# A helical minibinder against an LHH domain-containing protein

The target was an LHH domain-containing protein from Bacillus salacetis: MGRVLLNEDGHVVIPGKGKVSQGERVGVGTKGVGKEYKNYKYVEYTGITKINGEERDISRRVFQRIDIDYKRIDPDTGMTNFQLMKKGRAPIWKDGTVIELHHLIQREPGSMVEIPASMHDEYNKILHGLVENGGSFRNDPVLKKQYDNFRSKYWRWRAKQIDKSEL

The starting binder had 79 residues: EDEIIKAFRRIVSMMLEEAVESGLISEEQADDLKQFFDVLMHAAPEEAKKTGDPDEFYEDLKKIMKNFLKFFEKKQKKR

Predicted structure:
């Protein structure tokens, strides 16, 4: 228990009422207290996956790109980005590269930020220390499966959030 | 720790400005990358303290900054 009235990621613990997530309480509104990120919005993904019969919590923060063209057609498959995401696949950025999910730190589970592969590749040396460490969780087959399941479920979930007017 | 983040933000800004001036990337690409780095520097330290290894995270940042400073030092000597 300890002295956790407000944990490090901003979740509020209210004695006698159970846990109240600061992300849930403030949602995307907390972006106004910290920083407003023009190309990004902050969401809390909630979900579970089953691995070897055991449920695992795959909930995490995701900093989403706000400028994905859901109608863009992938010439290799003939599918729109919306159709790709409905199948649990990453959408294609305007330059033809895949939108990757990048861990904020190299730990699973952990918060994600969306980045076009081209941006990651162009500044590989800048991101070297922040993304280079894929080691520990990628070598753990349970954690790797957990992340792979999260990724596909997340893209399907995000597709369901798209307003019909944008399709 | 806050000083390390501030130094890193400053170095990233210098690197992006240099890349634009040299024609390597556009101003739009630089702005986009800066926002990506701003998200990381806002949220990653908190994440490292909560669920990761904050000492390892900051040591990685220091290593990155050292490499960037060596790069800029080389460019200044060539002028």
């Amino acid at each position: 228990m300890g002295r956790v009235l407000l944990n490090e990621d901003g979740h509020v613990v209210i004695p006698g009422k159970g846990k109240v997530s600061q992300g849930e309480r403030v949602g995307v509104g907390t972006k106004g207290v910290g920083k407003e990120y023009k190309n990004y919005k902050y969401v809390e993904y909630t979900g579970i996956t089953k691995i070897n019969g055991e449920e695992r919590d795959i909930s995490r923060r995701v900093f989403q790109r706000i400028d994905i063209d859901y109608k863009r057609i992938d010439p290799d498959t003939g599918m729109t980005n919306f159709q790709l995401m409905k199948k649990g696949r990453a959408p294609i950025w305007k330059d033809g590269t895949v939108i990757e999910l990048h861990h904020l730190i190299q730990r699973e589970p952990g918060s994600m930020v969306e980045i076009p592969a081209s941006m990651h590749d162009e500044y590989n040396k800048i991101l070297h220390g922040l993304v280079e460490n894929g080691g520990s969780f990628r070598n753990d087959p349970v954690l790797k499966k957990q992340y792979d399941n999260f990724r596909s479920k997340y893209w399907r979930w995000r597709a369901k959030q798209i307003d019909k007017s944008e399709l | 720790e806050d000083e390390i983040i501030k130094a890193f933000r400053r170095i990233v800004s210098m690197m992006l400005e240099e890349a634009v001036e040299s024609g390597l990337i556009s101003e739009e690409q630089a702005d986009d990358l800066k926002q990506f780095f701003d998200v990381l520097m806002h949220a990653a330290p908190e994440e490292a303290k909560k669920t990761g290894d904050p000492d390892e995270f900051y040591e990685d940042l220091k290593k990155i900054m050292k490499n960037f400073l060596k790069f800029f030092e080389k460019k200044q000597k060539k002028r």

The binder's second helix ran across the site. Its Asp31 and Asp32 paired with target Lys38 and Arg65, its Phe36 and Val39 covered a nonpolar patch that included target Tyr37, Phe63, Val113 and Ile115, and its Glu47 hydrogen-bonded to target Ser111. Alongside, the binder's first and third helices met a stretch of the target bearing Tyr123, Ile126 and Leu130.

All structures and effects on binding described here were computed, and none was measured in a laboratory. Each step introduced one or two mutations into the parent sequence, the best design up to that point.

## The second helix and its flanks

Step 1 put tyrosine in place of Asp60, in the binder's third helix, and the variant ranked level with the parent sequence. The aspartate had only grazed target Gly129, and the larger ring did little more, brushing target Gly129 and Leu130. The mutation was not kept.

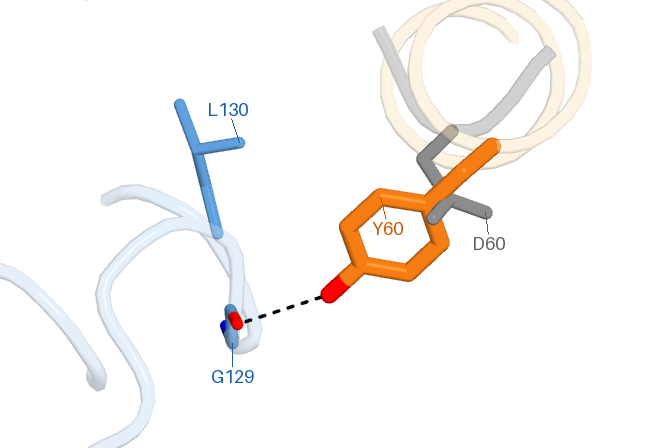
Tyrosine (orange) in place of binder Asp60 (gray), with target Gly129 and Leu130 (blue). The close-ups each come from a single predicted structure, whose polar contacts are dashed; some don't hold up in repeat predictions, and the text doesn't count them.

Step 2 combined glutamate in place of Ile25 with aspartate in place of Gln35, and predicted binding was essentially unchanged. In a binder loop, Glu25 gained a hydrogen bond to target Tyr123 but lay near the like charge of target Glu122. Binder Asp35 still bonded to the backbone of target Lys38 and Asn39, while losing the bond to the latter's side chain. Gains and costs may have cancelled, and neither mutation was retained.

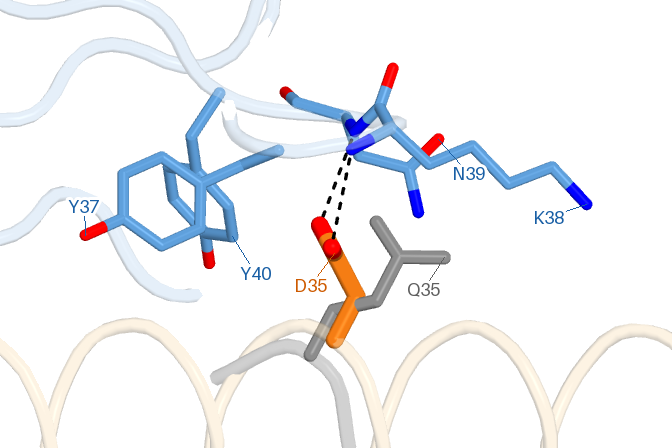
Aspartate in place of binder Gln35, with target Tyr37, Lys38, Asn39 and Tyr40.

With proline in place of His42 and serine in place of Gly52, step 3 scored far below the parent sequence. Binder His42 had rested against target Tyr37 and hydrogen-bonded to it, whereas binder Gly52 lay in a loop at the fringe of the site. The variant could not be placed reliably on the target, so its contacts were unknown. Proline lacks the amide hydrogen that a helix needs and plausibly distorted the second helix, although the loop mutation may also have contributed. Both were discarded.

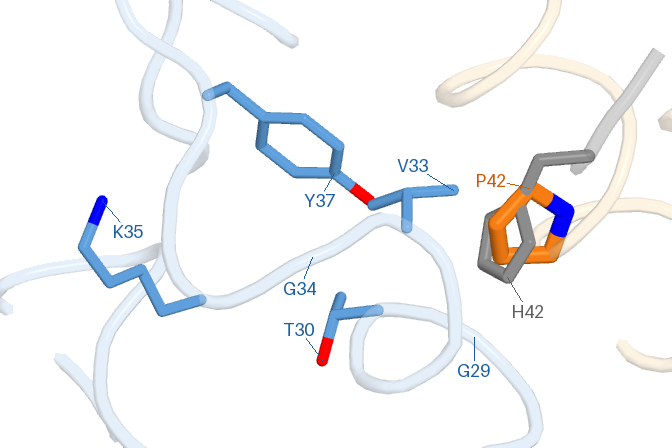
Proline in place of binder His42, with target residues including Lys35 and Tyr37.

Step 4 introduced glutamate in place of Ala43, and the design ranked higher. From the second helix, alanine had reached only target Phe63. Glutamate lay against target Tyr37, Phe63 and Leu104, hydrogen-bonded to that tyrosine and formed a salt bridge with target Arg61. This spot apparently suited a side chain with a nonpolar stem and a charged tip. Elsewhere, binder Asp38 gained a salt bridge to target Lys35, while binder Gln35 lost its hydrogen bonds to target Asn39. The variant became the parent sequence.

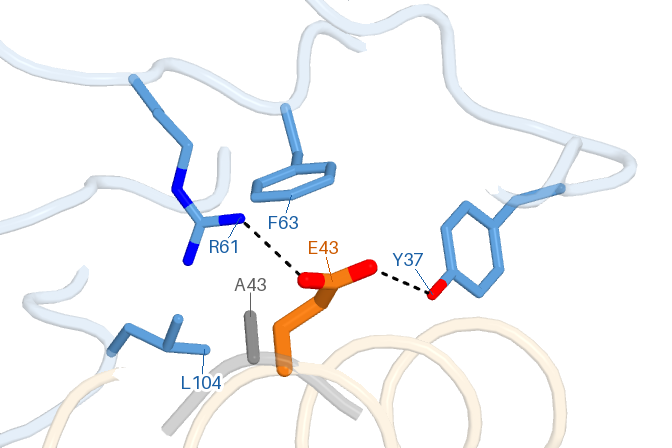
Glutamate in place of binder Ala43, with target Tyr37, Arg61, Phe63 and Leu104.

## The third helix and the loop before it

Step 5 set asparagine in place of Ile64 and methionine in place of Phe68, and the pair was predicted to bind better. In the parent sequence, these residues had only skimmed target Leu130 and Ile126, respectively. Binder Asn64 now settled against target Leu130, and binder Met68 against target Leu127. Packing also spread to binder Phe8, Ile25 and Phe36, which met target Leu130, Ile126 and Tyr123 in turn. Less bulky side chains may have let this face seat more closely, but their separate contributions were unresolved. Both were carried forward.

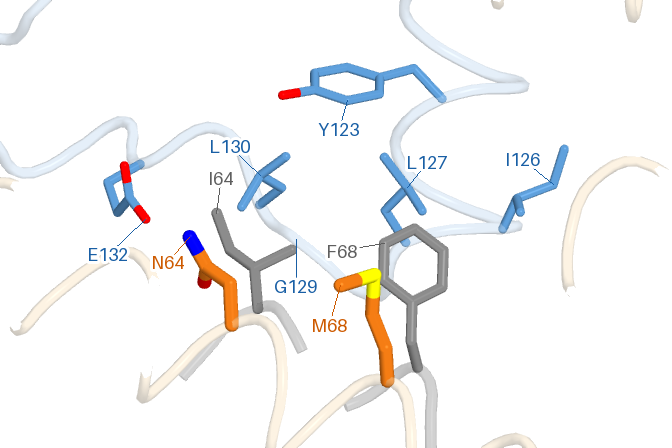
Asparagine and methionine in place of binder Ile64 and Phe68, with target residues including Ile126, Leu127 and Leu130.

Tyrosine in place of Asp53, in step 6, left the ranking about where it was. The ring leaned on target Arg107, which the loop aspartate had scarcely reached, and binder Glu47 paired with target Arg61. Binder Phe36, however, drew away from target Tyr123. The exchange brought no clear benefit, and Asp53 stayed.

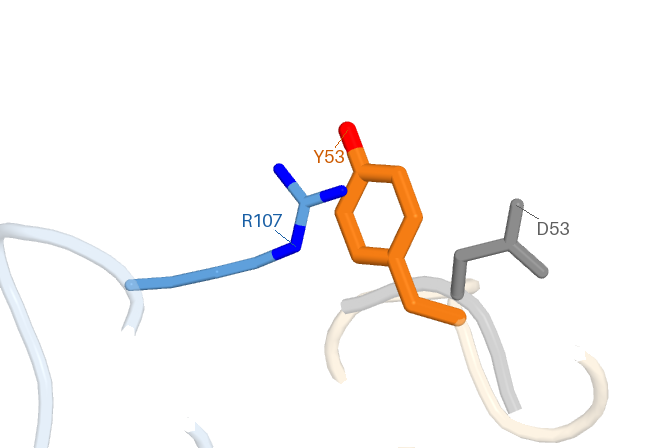
Tyrosine in place of binder Asp53, with target Arg107.

## The nonpolar patch and the rim

Step 7, with isoleucine in place of Val39 and glutamate in place of Leu40, scored on a par with the parent sequence. Isoleucine kept valine's partners, target Tyr37, Tyr40, Phe63 and Val113. Glutamate exchanged leucine's contact with target Leu104 for hydrogen bonds to target His102 and Tyr123. Those bonds may only have repaid the cost of taking a carboxylate out of water. Neither mutation was adopted.

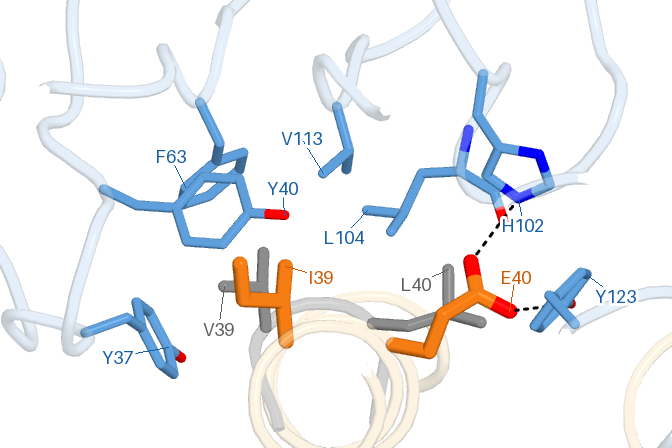
Isoleucine and glutamate in place of binder Val39 and Leu40, with target residues including Phe63, His102, Leu104 and Tyr123.

In step 8, tyrosine in place of Phe71 made no appreciable difference to predicted binding. The phenylalanine, on the third helix, had lain against target His128, whereas tyrosine made only glancing contact with target Lys125. The histidine contact therefore seemed to count for little. The parent sequence stood.

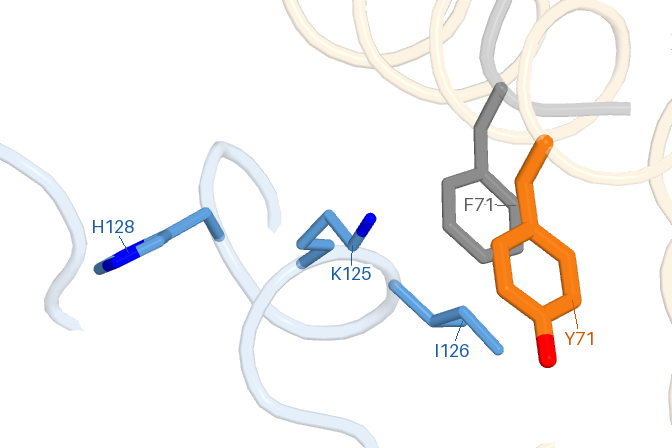
Tyrosine in place of binder Phe71, with target Lys125, Ile126 and His128.

Step 9 put methionine in place of Val39 and phenylalanine in place of Met68, and the result ranked lower. Binder Met39 touched the same target residues as valine, but neighbouring Asp38 lost its hold on target Lys35 and Tyr37. The restored Phe68 gave up target Leu127 and hardly reached target Ile126. Either crowding by the longer residue at 39 or looser packing at 68 could have been responsible, and both mutations were dropped.

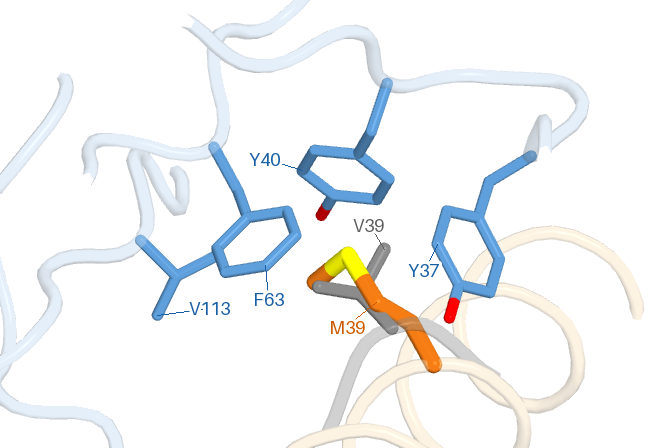
Methionine in place of binder Val39, with target Tyr37, Tyr40, Phe63 and Val113.

Glutamate in place of Asp31 and tyrosine in place of Phe36 gave step 10 much the same rank as the parent sequence. Binder Glu31 did not preserve the salt bridge to target Lys38. Binder Tyr36 stayed on target Val113, Ile115 and Tyr123 but left His102 and Met119. The contacts did not explain why these losses cost so little, and the pair was not kept.

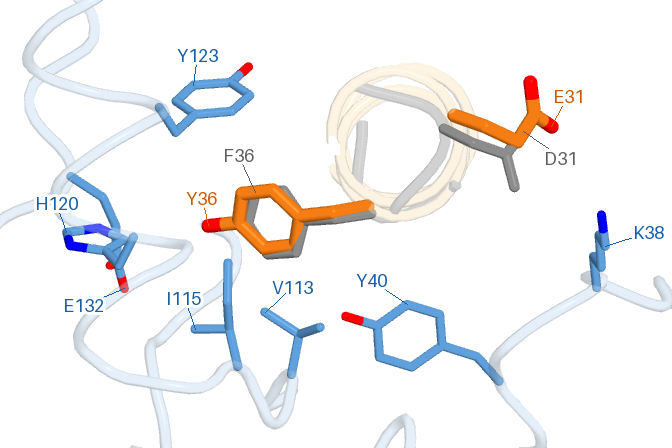
Tyrosine and glutamate in place of binder Phe36 and Asp31, with target residues including Lys38, Val113, Ile115 and Tyr123.

## The first and third helices

Step 11 placed methionine in place of Leu16, and the variant was predicted to bind about equally well. Leucine had packed against target Ile126 from the first helix, and methionine only brushed it, suggesting that this contact carried little weight. Leu16 remained.

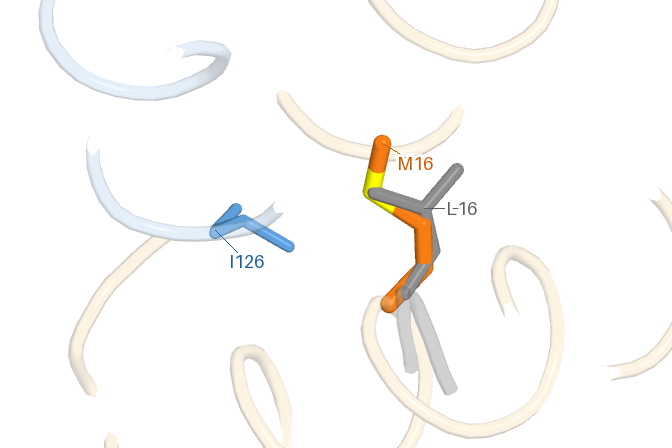
Methionine in place of binder Leu16, with target Ile126.

Step 12 used tyrosine in place of both Glu56 and Phe71 and scored neither clearly above nor below the parent sequence. Binder position 56 traded a faint contact with target Arg107 for one with target Ile105, and this time Tyr71 stayed against target His128. Binder Thr51 and Glu47 gained polar contacts with target Arg107 and Arg61, respectively, without evident reward. Both tyrosines were set aside.

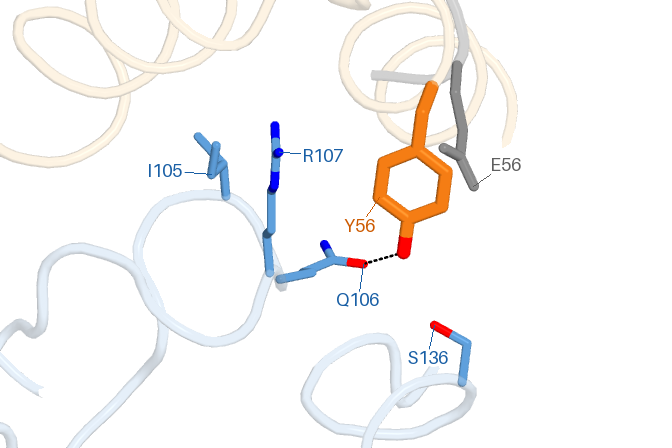
Tyrosine in place of binder Glu56, with target Ile105, Gln106, Arg107 and Ser136.

With isoleucine in place of Met15, in step 13, the ranking held steady. Both side chains rested on target Ile126, which seemed to accept a branched or an unbranched nonpolar partner. The methionine was retained.

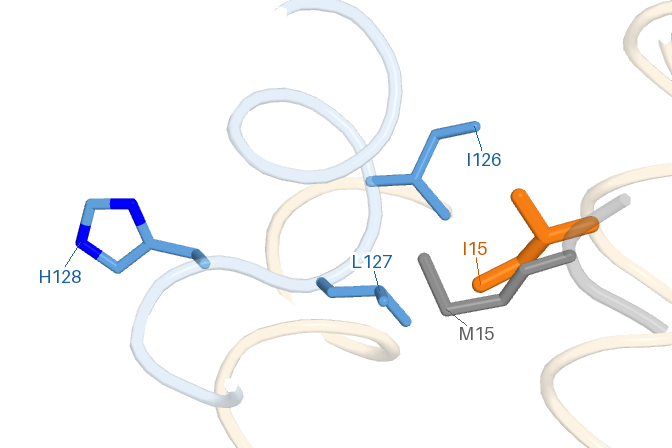
Isoleucine in place of binder Met15, with target Ile126, Leu127 and His128.

Threonine in place of Phe71, in step 14, ranked alongside the parent sequence. The small polar residue lost target His128 and found no lasting partner. Together with the tyrosine variants, this suggested that binder position 71 contributed little to predicted binding. The mutation was not taken up.

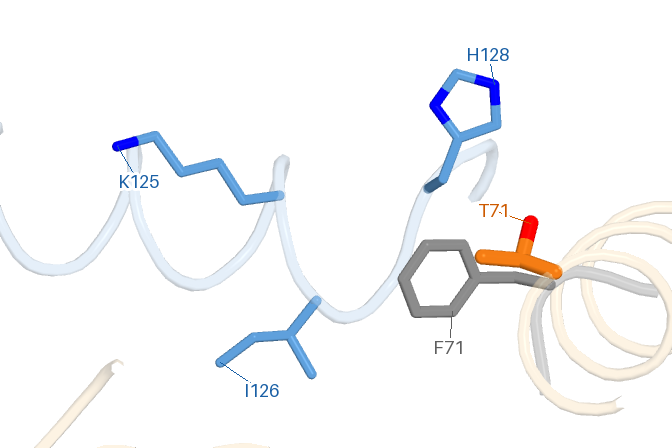
Threonine in place of binder Phe71, with target Lys125, Ile126 and His128.

## The polar edge and the binder's outer reaches

Step 15 put glycine in place of His42, and the design scored above the parent sequence. Histidine had lain against target Lys35 and Tyr37, whereas glycine hydrogen-bonded to that lysine through its backbone. Binder Gln35 gained hydrogen bonds to target Asn39 and Arg65, although binder Asp32 lost its bond to target Asn39 and binder Asp38 lost target Lys35 and Tyr37.

Glycine usually destabilizes a helix, but removing the side chain may have let the lysine approach the backbone. The result also suggested that the drop in step 3 arose from the proline or its companion serine more than from losing histidine. Gly42 entered the parent sequence.

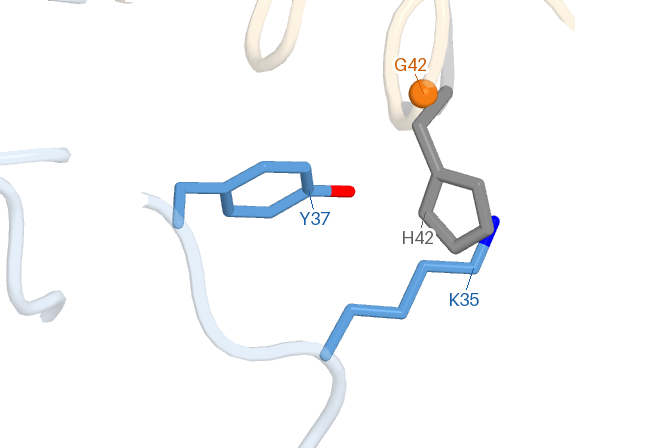
Glycine in place of binder His42, with target Lys35 and Tyr37.

Methionine in place of Asp32, in step 16, left predicted binding much as before. Aspartate had formed a salt bridge with target Arg65 and touched target Met119. Methionine lay against both and also reached target Trp93 and Pro116. Broader nonpolar contact apparently made up for the lost charge pair without surpassing it, so Asp32 stayed.

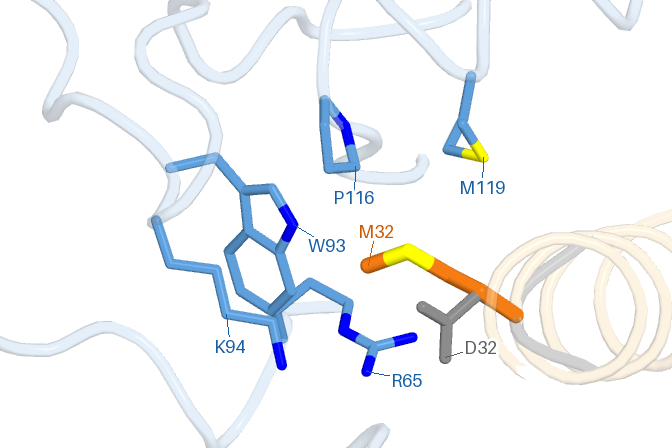
Methionine in place of binder Asp32, with target Arg65, Trp93, Lys94, Pro116 and Met119.

Step 17 paired glutamate in place of Asp2 with lysine in place of Ile5, and the variant was predicted to bind worse. Neither binder position had a persistent target contact before or after, yet binder Glu47 and Ala48 lost their packing against target Leu104 and Ile105. The contacts offered no direct cause, though a charge replacing isoleucine might have unsettled the binder's own fold. The pair was rejected.

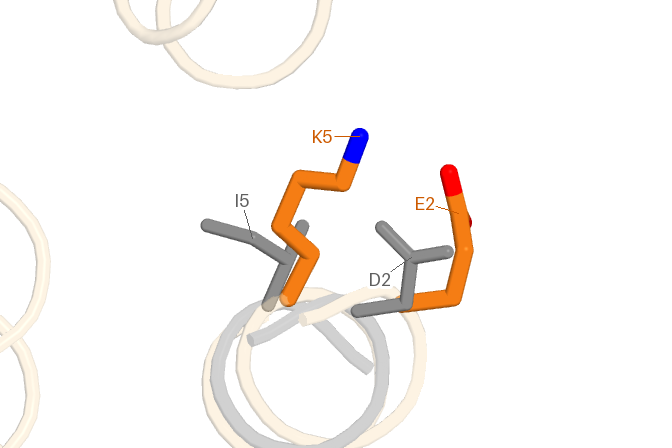
Lysine and glutamate in place of binder Ile5 and Asp2, with no target residue near enough to be drawn.

## The interface as a whole

The best design, from step 15, carried Gly42, Glu43, Asn64 and Met68. It ranked far higher than the starting binder, and its interface was predicted with confidence.

Its sequence was: EDEIIKAFRRIVSMMLEEAVESGLISEEQADDLKQFFDVLMGEAPEEAKKTGDPDEFYEDLKKNMKNMLKFFEKKQKKR

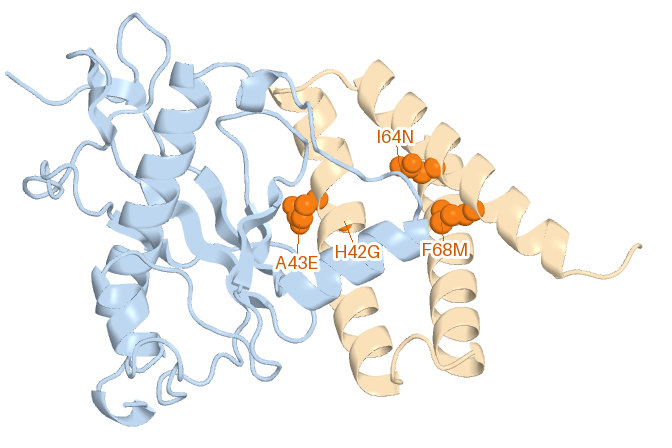
The final complex, with the target in pale blue, the binder in pale orange and side chains that differ from the start as orange spheres.

The predictions favored a second helix with a nonpolar centre: binder Phe36, Val39 and Leu40 against target Val113, Ile115, Phe63 and Leu104. Around it, binder Glu28, Asp31 and Asp32 met target Lys94, Lys38 and Arg65, although the latter two salt bridges appeared replaceable. Binder Gln35 and Glu47 supplied hydrogen bonds.

The clearest preferences, each isolated by a single mutation, were glutamate at binder position 43, reaching target Tyr37 and Arg61, and glycine at 42, offering its backbone to target Lys35. On the third helix, Asn64 and Met68 were favored as a pair against target Leu130 and Leu127.

Tyrosines at peripheral binder positions 53, 56, 60 and 71 earned no clear gain. The combinations to avoid, on these predictions, were proline at 42 with serine at 52 above all, then methionine at 39 with phenylalanine at 68, and glutamate at 2 with lysine at 5.